Substitutions in a minibinder against an HPt domain-containing protein

The target was an HPt domain-containing protein from unclassified Gammaproteobacteria.

Target sequence: MINLNYLKTIFGDDQKEINEFLNLFVNSAQKSVQEIEQATQNKNVRLLKFQLHKLKGSAGNSGFVKLADVCQQAEDHIEQQDWTLIARDCLEIKNYILRLENEVAKKSIACS

Starting binder sequence: SEEEREKRRMIKLYLKALPNVVKQFFEKVAELKEKIDSADEEEVEKIISDVENKIGQIEELLNGIAELYRSL

This is the structural model for those sequences.
């Protein structure tokens, strides 16, 4: 799920900086997940679209293609006003970020 | 503050990435120039899409920098 070769092409070969970036991305993405969950519960379409678009952009820049695709899928389901599918997409996003958090923690330990 | 230091580090990392993405954009444009007359339509359209994706990446990096900076 972490494309290290891609990250090196855009952020440089410094593994310490890549790990710092990944930790900062995960922290930001976790905050986005909290906002997405609240917006979904409240059916706040404007906030949900904003957070999904923001997360999609940062995920794409970081090489997390599957995450960006799920964010796009959620935006498409908002257009259809299908709240069952939106809730499933948001859960998929949350689970992706949880798995990513674990992978980033493993890399920080391994690089010690 | 710790939050401000984290934001400044992220801005610096994005600024480090930006020239590399710009270089990749120019490399894709050069590929398009080389192949525009010789490659089939499907291959040319893919290269055009890749160029468009690089523009999007540059825009998102700049948007990320601006958003972080405004929140300092």

All structures and binding changes below were computed predictions, not measurements.

Leucine in place of the binder's Glu6, with valine in place of Leu61, was predicted to make binding weaker. Neither this mutant nor the starting design could be placed reliably on the target, so no contacts explained the difference. The starting design remained the parent, the best design so far.

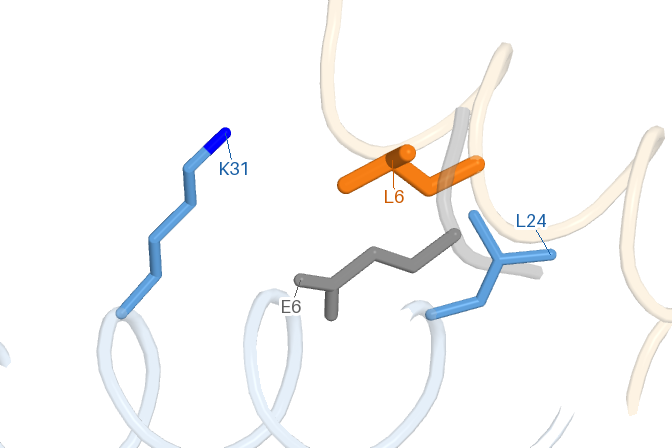
Leucine in place of Glu6 near target Leu24 and Lys31, with the old side chain gray, the new one orange and target residues blue. These views use one predicted model apiece and draw its polar contacts as dashes; only those that persist from model to model count as bonds in the text.

According to the structural model, glutamine in place of the binder's Arg9 left binding essentially unaffected. Removing this positive charge from the first helix left the binder's placement unresolved, and the parent was kept.

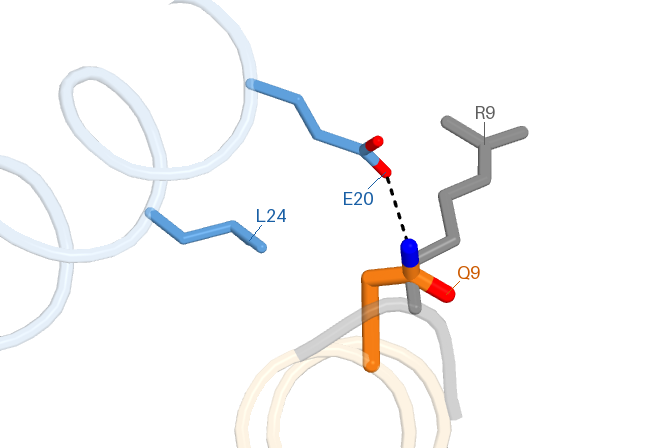
Glutamine in place of Arg9, with target Glu20 and Leu24.

The mutant with arginine in place of the binder's Lys16 was predicted to bind far better, and became the parent. A credible complex appeared, with Arg16, on the first helix, lying against target Phe11 and forming a salt bridge with target Glu17. A long, positively charged side chain suited this pairing of ring and acid, though lysine offered similar chemistry, so the size of the gain was hard to explain.

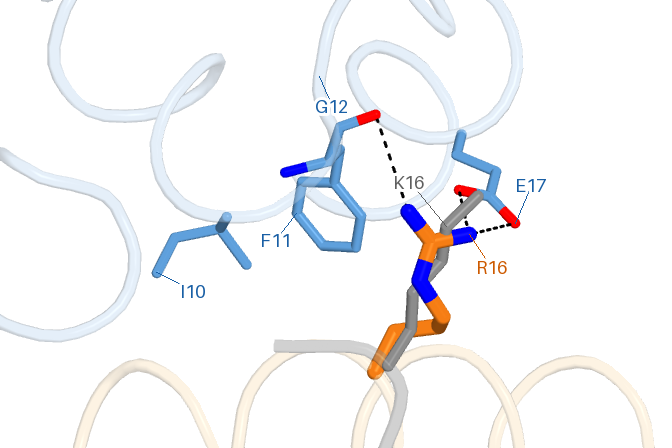
Arginine in place of Lys16, with target Phe11 and Glu17.

Glutamine in place of the binder's Met10, with threonine in place of Val21, was predicted to make binding stronger, and both were carried forward. Glutamine rested on target Leu24 as methionine had. Valine had grazed target Tyr6, Ile10 and Asn61, while threonine grazed only Tyr6 and Asn61. Binder Leu13 also gained contact with target Phe21. Better nonpolar packing may have helped, but neither substitution could be credited alone.

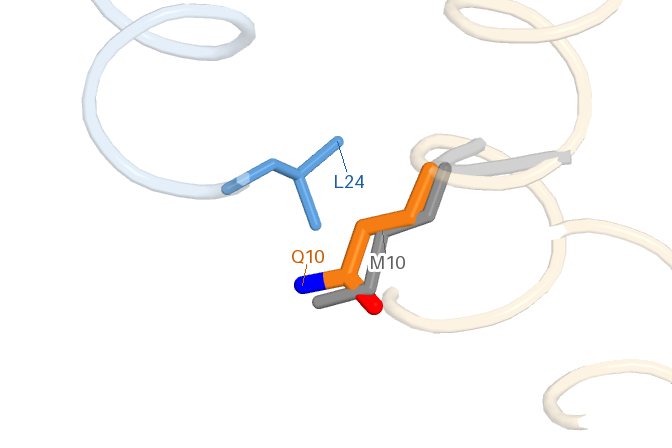
Glutamine in place of Met10, with target Leu24.

In the structural model, tyrosine in place of the binder's Gln10, with phenylalanine in place of Tyr14, greatly decreased binding. In the parent, which was retained, both residues had touched target Leu24, and Tyr14 also met target Phe21. The mutant had no dependable placement. Either the added ring at position 10 or the missing hydroxyl at position 14 could have been responsible.

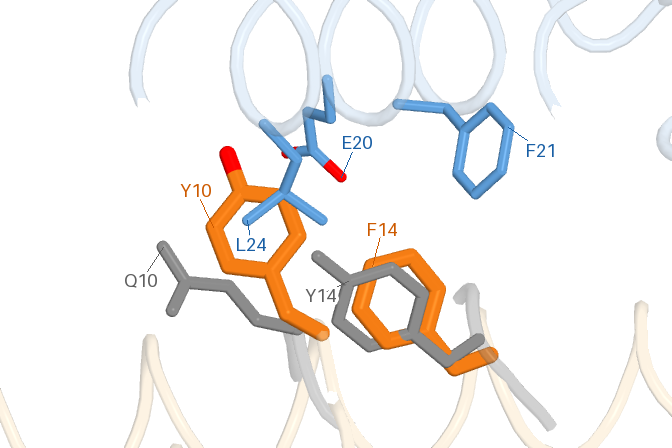
Tyrosine in place of Gln10 and phenylalanine in place of Tyr14, with target Glu20, Phe21 and Leu24.

The mutant with isoleucine in place of the binder's Ala17 was predicted to bind worse, and was dropped. Alanine had nestled against target Ile10 and Phe21, and isoleucine reached target Phe11 as well. Binder Thr21 gained a hydrogen bond to target Asn61, but binder Leu13 left target Leu24, and binder Glu60 lost its salt bridge with target Lys54. The bulkier side chain probably shifted the binder, costing more than it added.

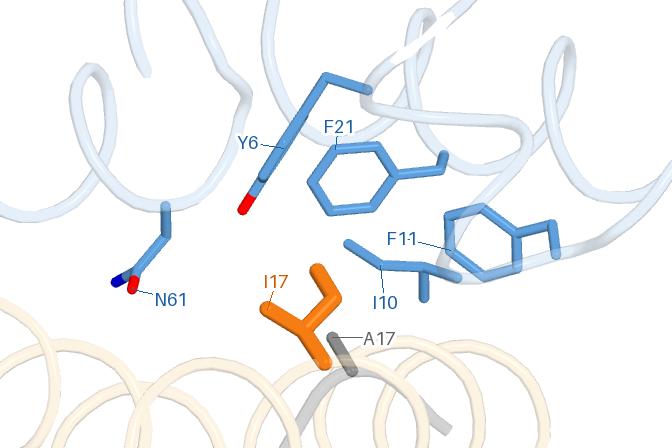
Isoleucine in place of Ala17, with target Ile10, Phe11 and Phe21.

Lysine in place of the binder's Leu13, with aspartate in place of Glu60, was predicted to make binding much weaker. No convincing complex remained, and the parent stood. Leu13 had lain among target Glu17, Glu20, Phe21 and Leu24. Glu60, on the second helix, had paired with target Lys54 and touched target Gly57 and Ser58. Lysine may have put a charge against nonpolar surface, or aspartate may have been too short for the salt bridge.

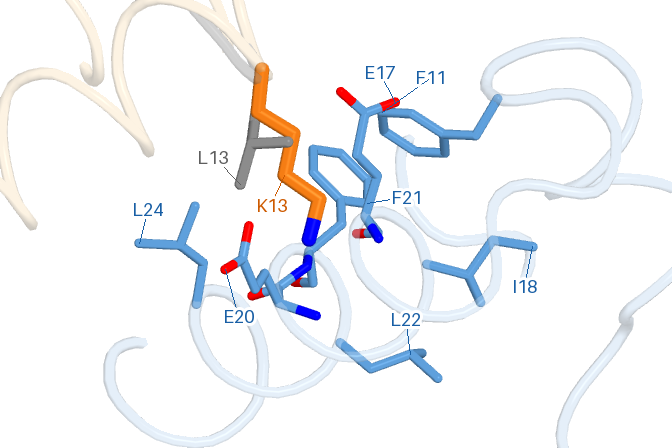
Lysine in place of Leu13, with target Glu17, Glu20, Phe21 and Leu24.

According to the structural model, serine in place of the binder's Gln10, with aspartate in place of Asn53, left binding about the same. Serine kept the contact with target Leu24. Asparagine had only brushed target Lys56, whereas aspartate formed a salt bridge with it, perhaps too exposed to water to be worth much. Neither substitution was kept.

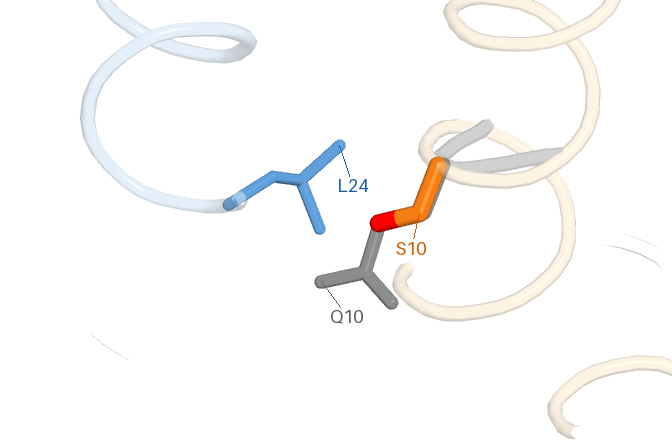
Serine in place of Gln10, with target Leu24.

The mutant with glutamate in place of both Arg9 and Gln57 of the binder was predicted to bind far worse, and was discarded. Arg9 had formed a salt bridge with target Glu20. Gln57 had lain over target Gly57, Gly60 and Asn61, with a backbone hydrogen bond to the last. The placement became uncertain, plausibly because one new acid faced target Glu20 or the other was pressed against uncharged surface.

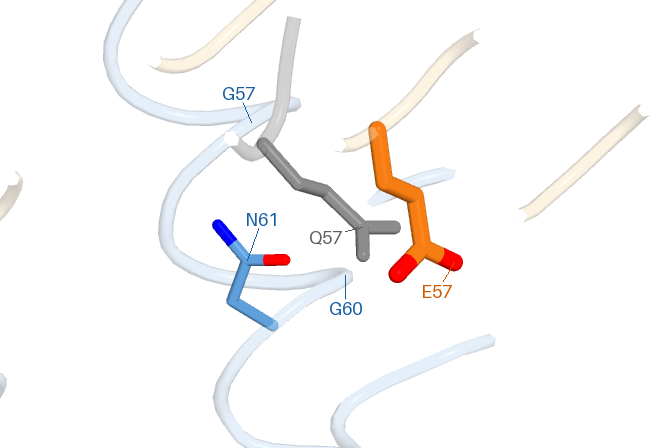
Glutamate in place of Gln57, with target Gly57, Gly60 and Asn61.

Lysine in place of the binder's Arg16 was predicted to make binding stronger, and this mutant became the parent. Lysine preserved the contact with target Phe11 and the salt bridge with target Glu17, and also packed against that glutamate. This reversed the earlier substitution, suggesting that the preference between the two basic residues depended on context, since binder positions 10 and 21 had changed in between.

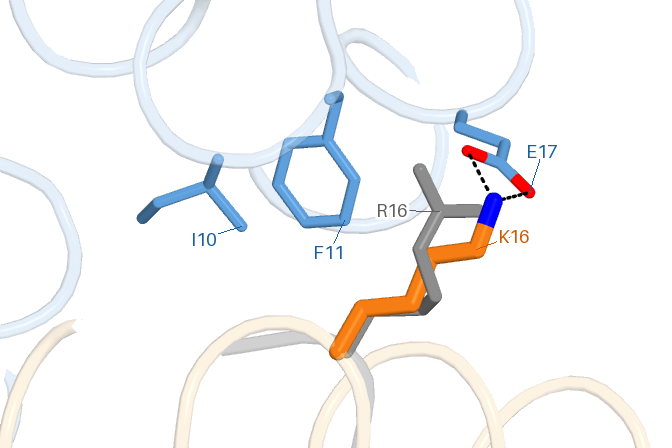
Lysine in place of Arg16, with target Ile10, Phe11 and Glu17.

In the structural model, tyrosine in place of the binder's Arg9, with tryptophan in place of Glu60, decreased binding, so the parent stayed. Tyrosine lay against target Glu20 without arginine's salt bridge, and binder Gln10 gained a hydrogen bond to that glutamate. Tryptophan left target Lys54 and Gly57 for target Phe21, Ser28 and Ser58, hydrogen bonding to Ser28. The new contacts apparently did not repay the lost salt bridges.

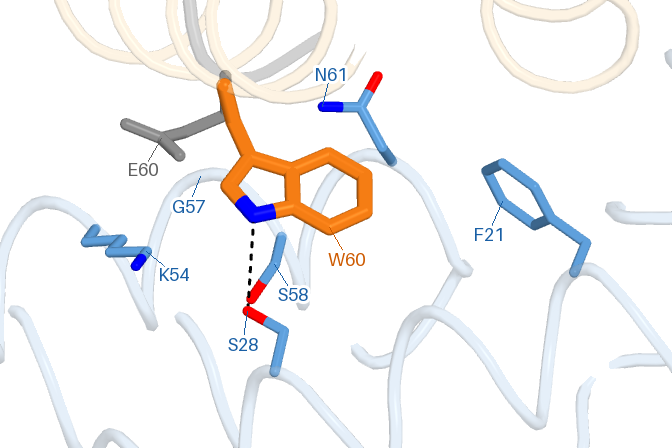
Tryptophan in place of Glu60, with target Phe21, Ser28, Lys54 and Ser58.

The mutant with methionine in place of the binder's Arg9 and tryptophan in place of Tyr14 was predicted to bind far worse, and was set aside. Methionine touched target Glu20 but could not form a salt bridge. Tryptophan kept target Phe21 but lost target Leu24. Binder Glu60 gained contact with target Ser58 while losing its salt bridge to target Lys54. Binder Glu6 moved away from the like charge of target Glu20, evidently too small a relief to compensate.

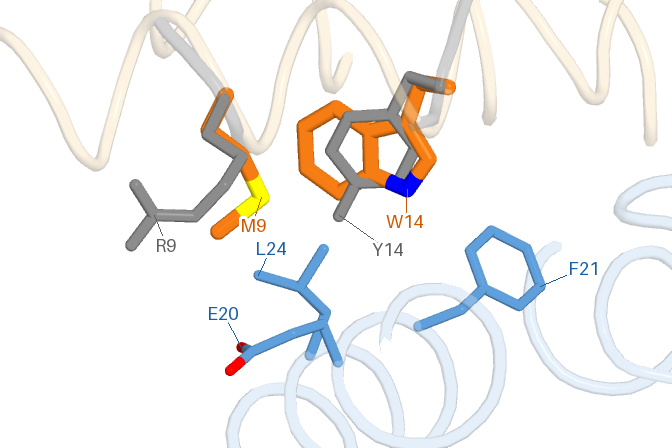
Tryptophan in place of Tyr14 and methionine in place of Arg9, with target Glu20, Phe21 and Leu24.

Tyrosine in place of the binder's Arg9, with serine in place of Gly64, was predicted to make binding stronger, and both entered the parent. Tyrosine again gave up the salt bridge but stayed against target Glu20, which again gained a hydrogen bond from binder Gln10. Binder Glu60 shifted its packing from target Lys54 to Ser58 while keeping its salt bridge. Neither residue at position 64 made lasting target contact, though serine may have steadied the second helix. The two contributions could not be separated, but the result pointed to tryptophan at position 60 as the earlier liability.

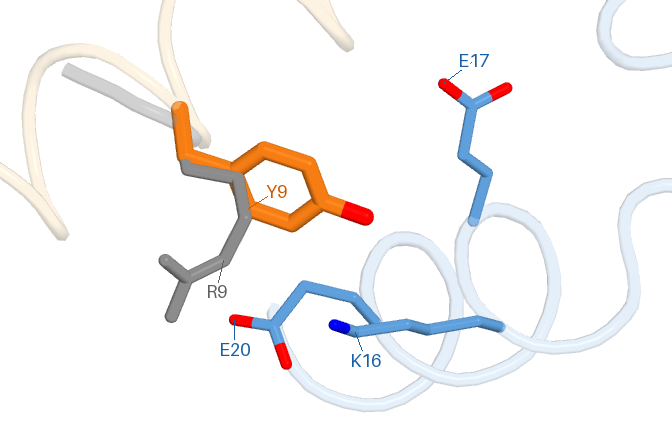
Tyrosine in place of Arg9, with target Lys16, Glu17 and Glu20.

According to the structural model, arginine in place of the binder's Glu60 sharply decreased binding, and it was rejected. Glutamate had paired with target Lys54 beside target Gly57 and Ser58, whereas the mutant found no reliable position. Reversing the charge presumably turned attraction into repulsion.

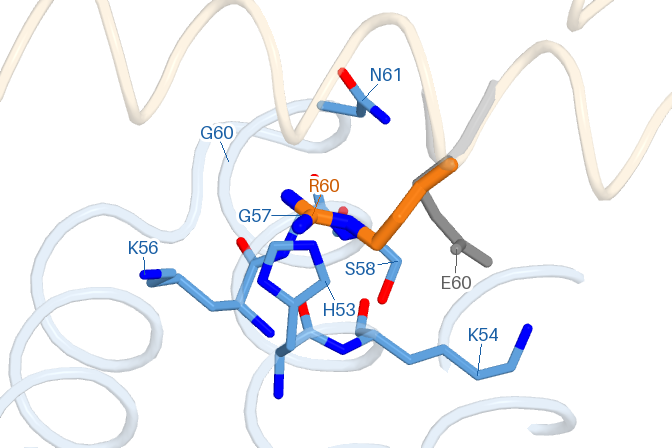
Arginine in place of Glu60, with target Lys54, Gly57 and Ser58.

The mutant with glutamine in place of the binder's Asn20 was predicted to bind about as well, leaving the parent unchanged. Both amides rested on target Ile10, so the extra methylene seemed to be tolerated without adding anything.

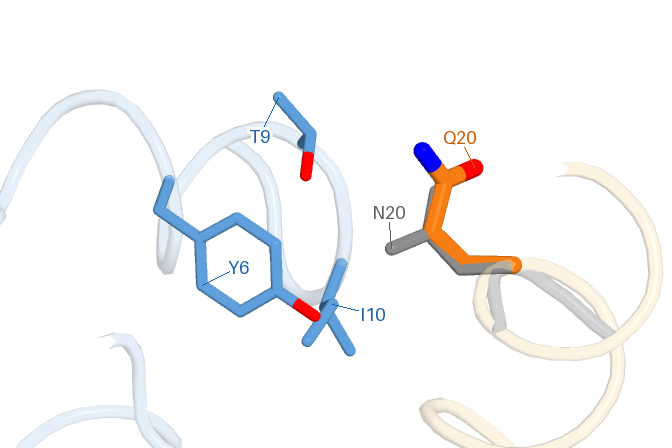
Glutamine in place of Asn20, with target Tyr6, Thr9 and Ile10.

Leucine in place of the binder's Ala17, with tyrosine in place of Leu61, was predicted to make binding much weaker, and neither was kept. Ala17 had fitted against target Ile10 and Phe21, and Leu61 against target Asn61. With both enlarged, the model no longer settled on a complex. Crowding at position 17 would have agreed with the isoleucine result, though tyrosine could also have contributed.

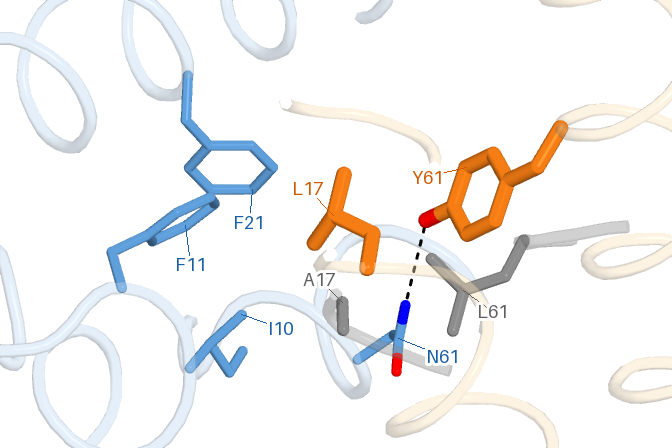
Leucine in place of Ala17 and tyrosine in place of Leu61, with target Ile10, Phe21 and Asn61.

In the structural model, aspartate in place of the binder's Tyr14, with arginine in place of Glu60, greatly decreased binding. The placement was again doubtful, and the parent stood. Aspartate removed the ring that had covered target Phe21 and Leu24, but arginine facing target Lys54 had already been damaging alone, so aspartate's own cost remained unknown.

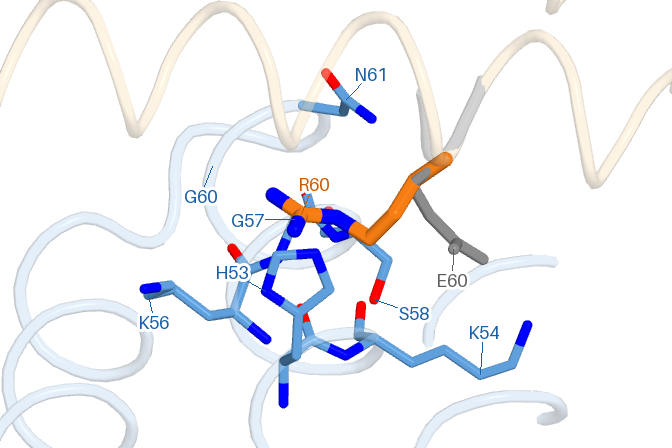
Arginine in place of Glu60, with target His53, Lys54 and Ser58.

The mutant with tryptophan in place of the binder's Gln10 was predicted to bind far worse, and was dropped. Glutamine had hydrogen bonded to target Glu20 while touching target Leu24, and tryptophan yielded no trustworthy arrangement. Since methionine and serine had both been accommodated, bulk was a likelier cause than the lost hydrogen bond.

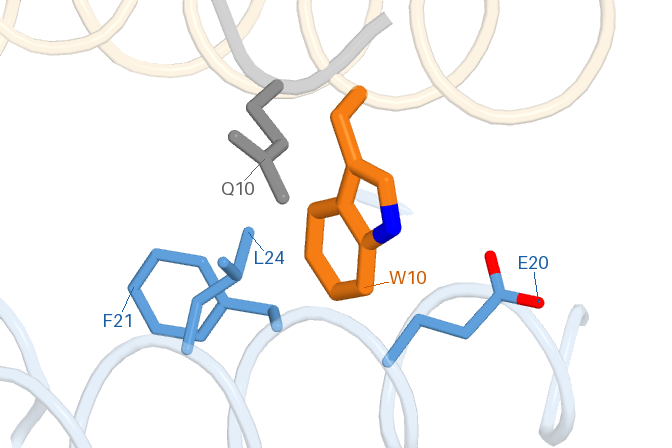
Tryptophan in place of Gln10, with target Glu20, Phe21 and Leu24.

Glutamine in place of the binder's Ala17 was predicted to make binding much weaker, and was not kept. It still touched target Ile10 and Phe21, and added a hydrogen bond to the backbone of target Asn61. Binder Asn20 and Thr21 gained hydrogen bonds to target Tyr6 and Asn61, respectively. However, binder Tyr14 left target Phe21, and binder Gln10 and Glu59 lost their hydrogen bonds to target Glu20 and His53. A larger side chain again seemed to displace the binder.

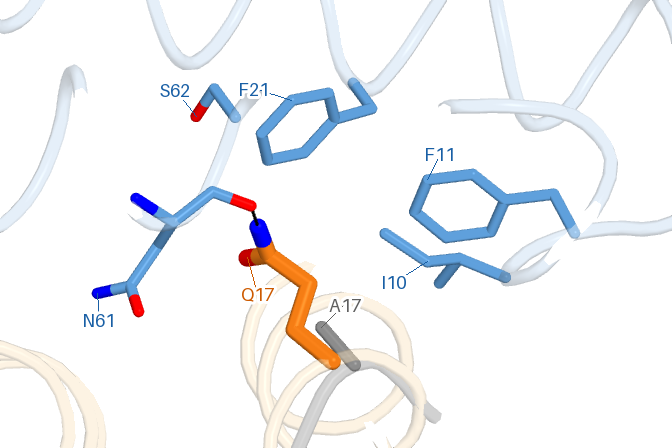
Glutamine in place of Ala17, with target Ile10, Phe21 and Asn61.

The best design overall therefore carried tyrosine in place of Arg9, glutamine in place of Met10, threonine in place of Val21 and serine in place of Gly64. It was predicted to bind far better than the starting design, with a confidently modelled interface.

Final binder sequence: SEEEREKRYQIKLYLKALPNTVKQFFEKVAELKEKIDSADEEEVEKIISDVENKIGQIEELLNSIAELYRSL

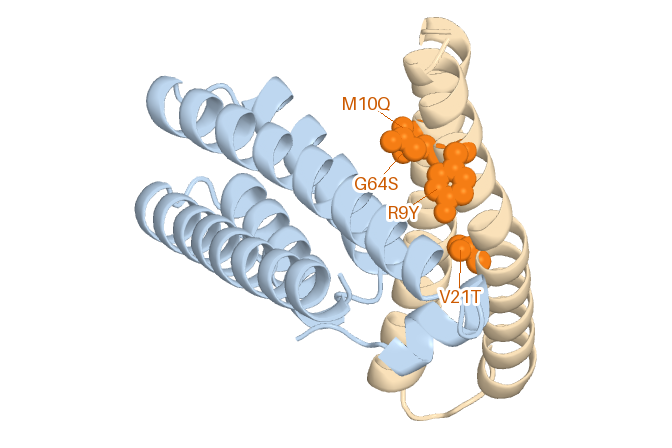
The final complex, with the target pale blue, the binder pale orange and side chains that differ from the start as orange spheres.

The predictions favored a close fit of the binder's first helix over target Ile10, Phe11, Phe21 and Leu24. Alanine at binder position 17 was the clearest preference, with leucine at 13 and tyrosine at 14 supplying nonpolar cover, although those two were never changed alone. Around this patch, lysine at binder position 16 paired with target Glu17, while tyrosine at 9 and a slim glutamine at 10 met target Glu20.

On the binder's second helix, the predictions favored glutamate at position 60, facing target Lys54. Binder Gln57 and Leu61 lay against target Asn61, and binder Glu59 bonded to target His53, though their individual worth was untested. The predictions argued against larger residues at binder position 17, big aromatic rings at 10 and positive charge at 60. Extra contacts were no gain when they came at the expense of this fit.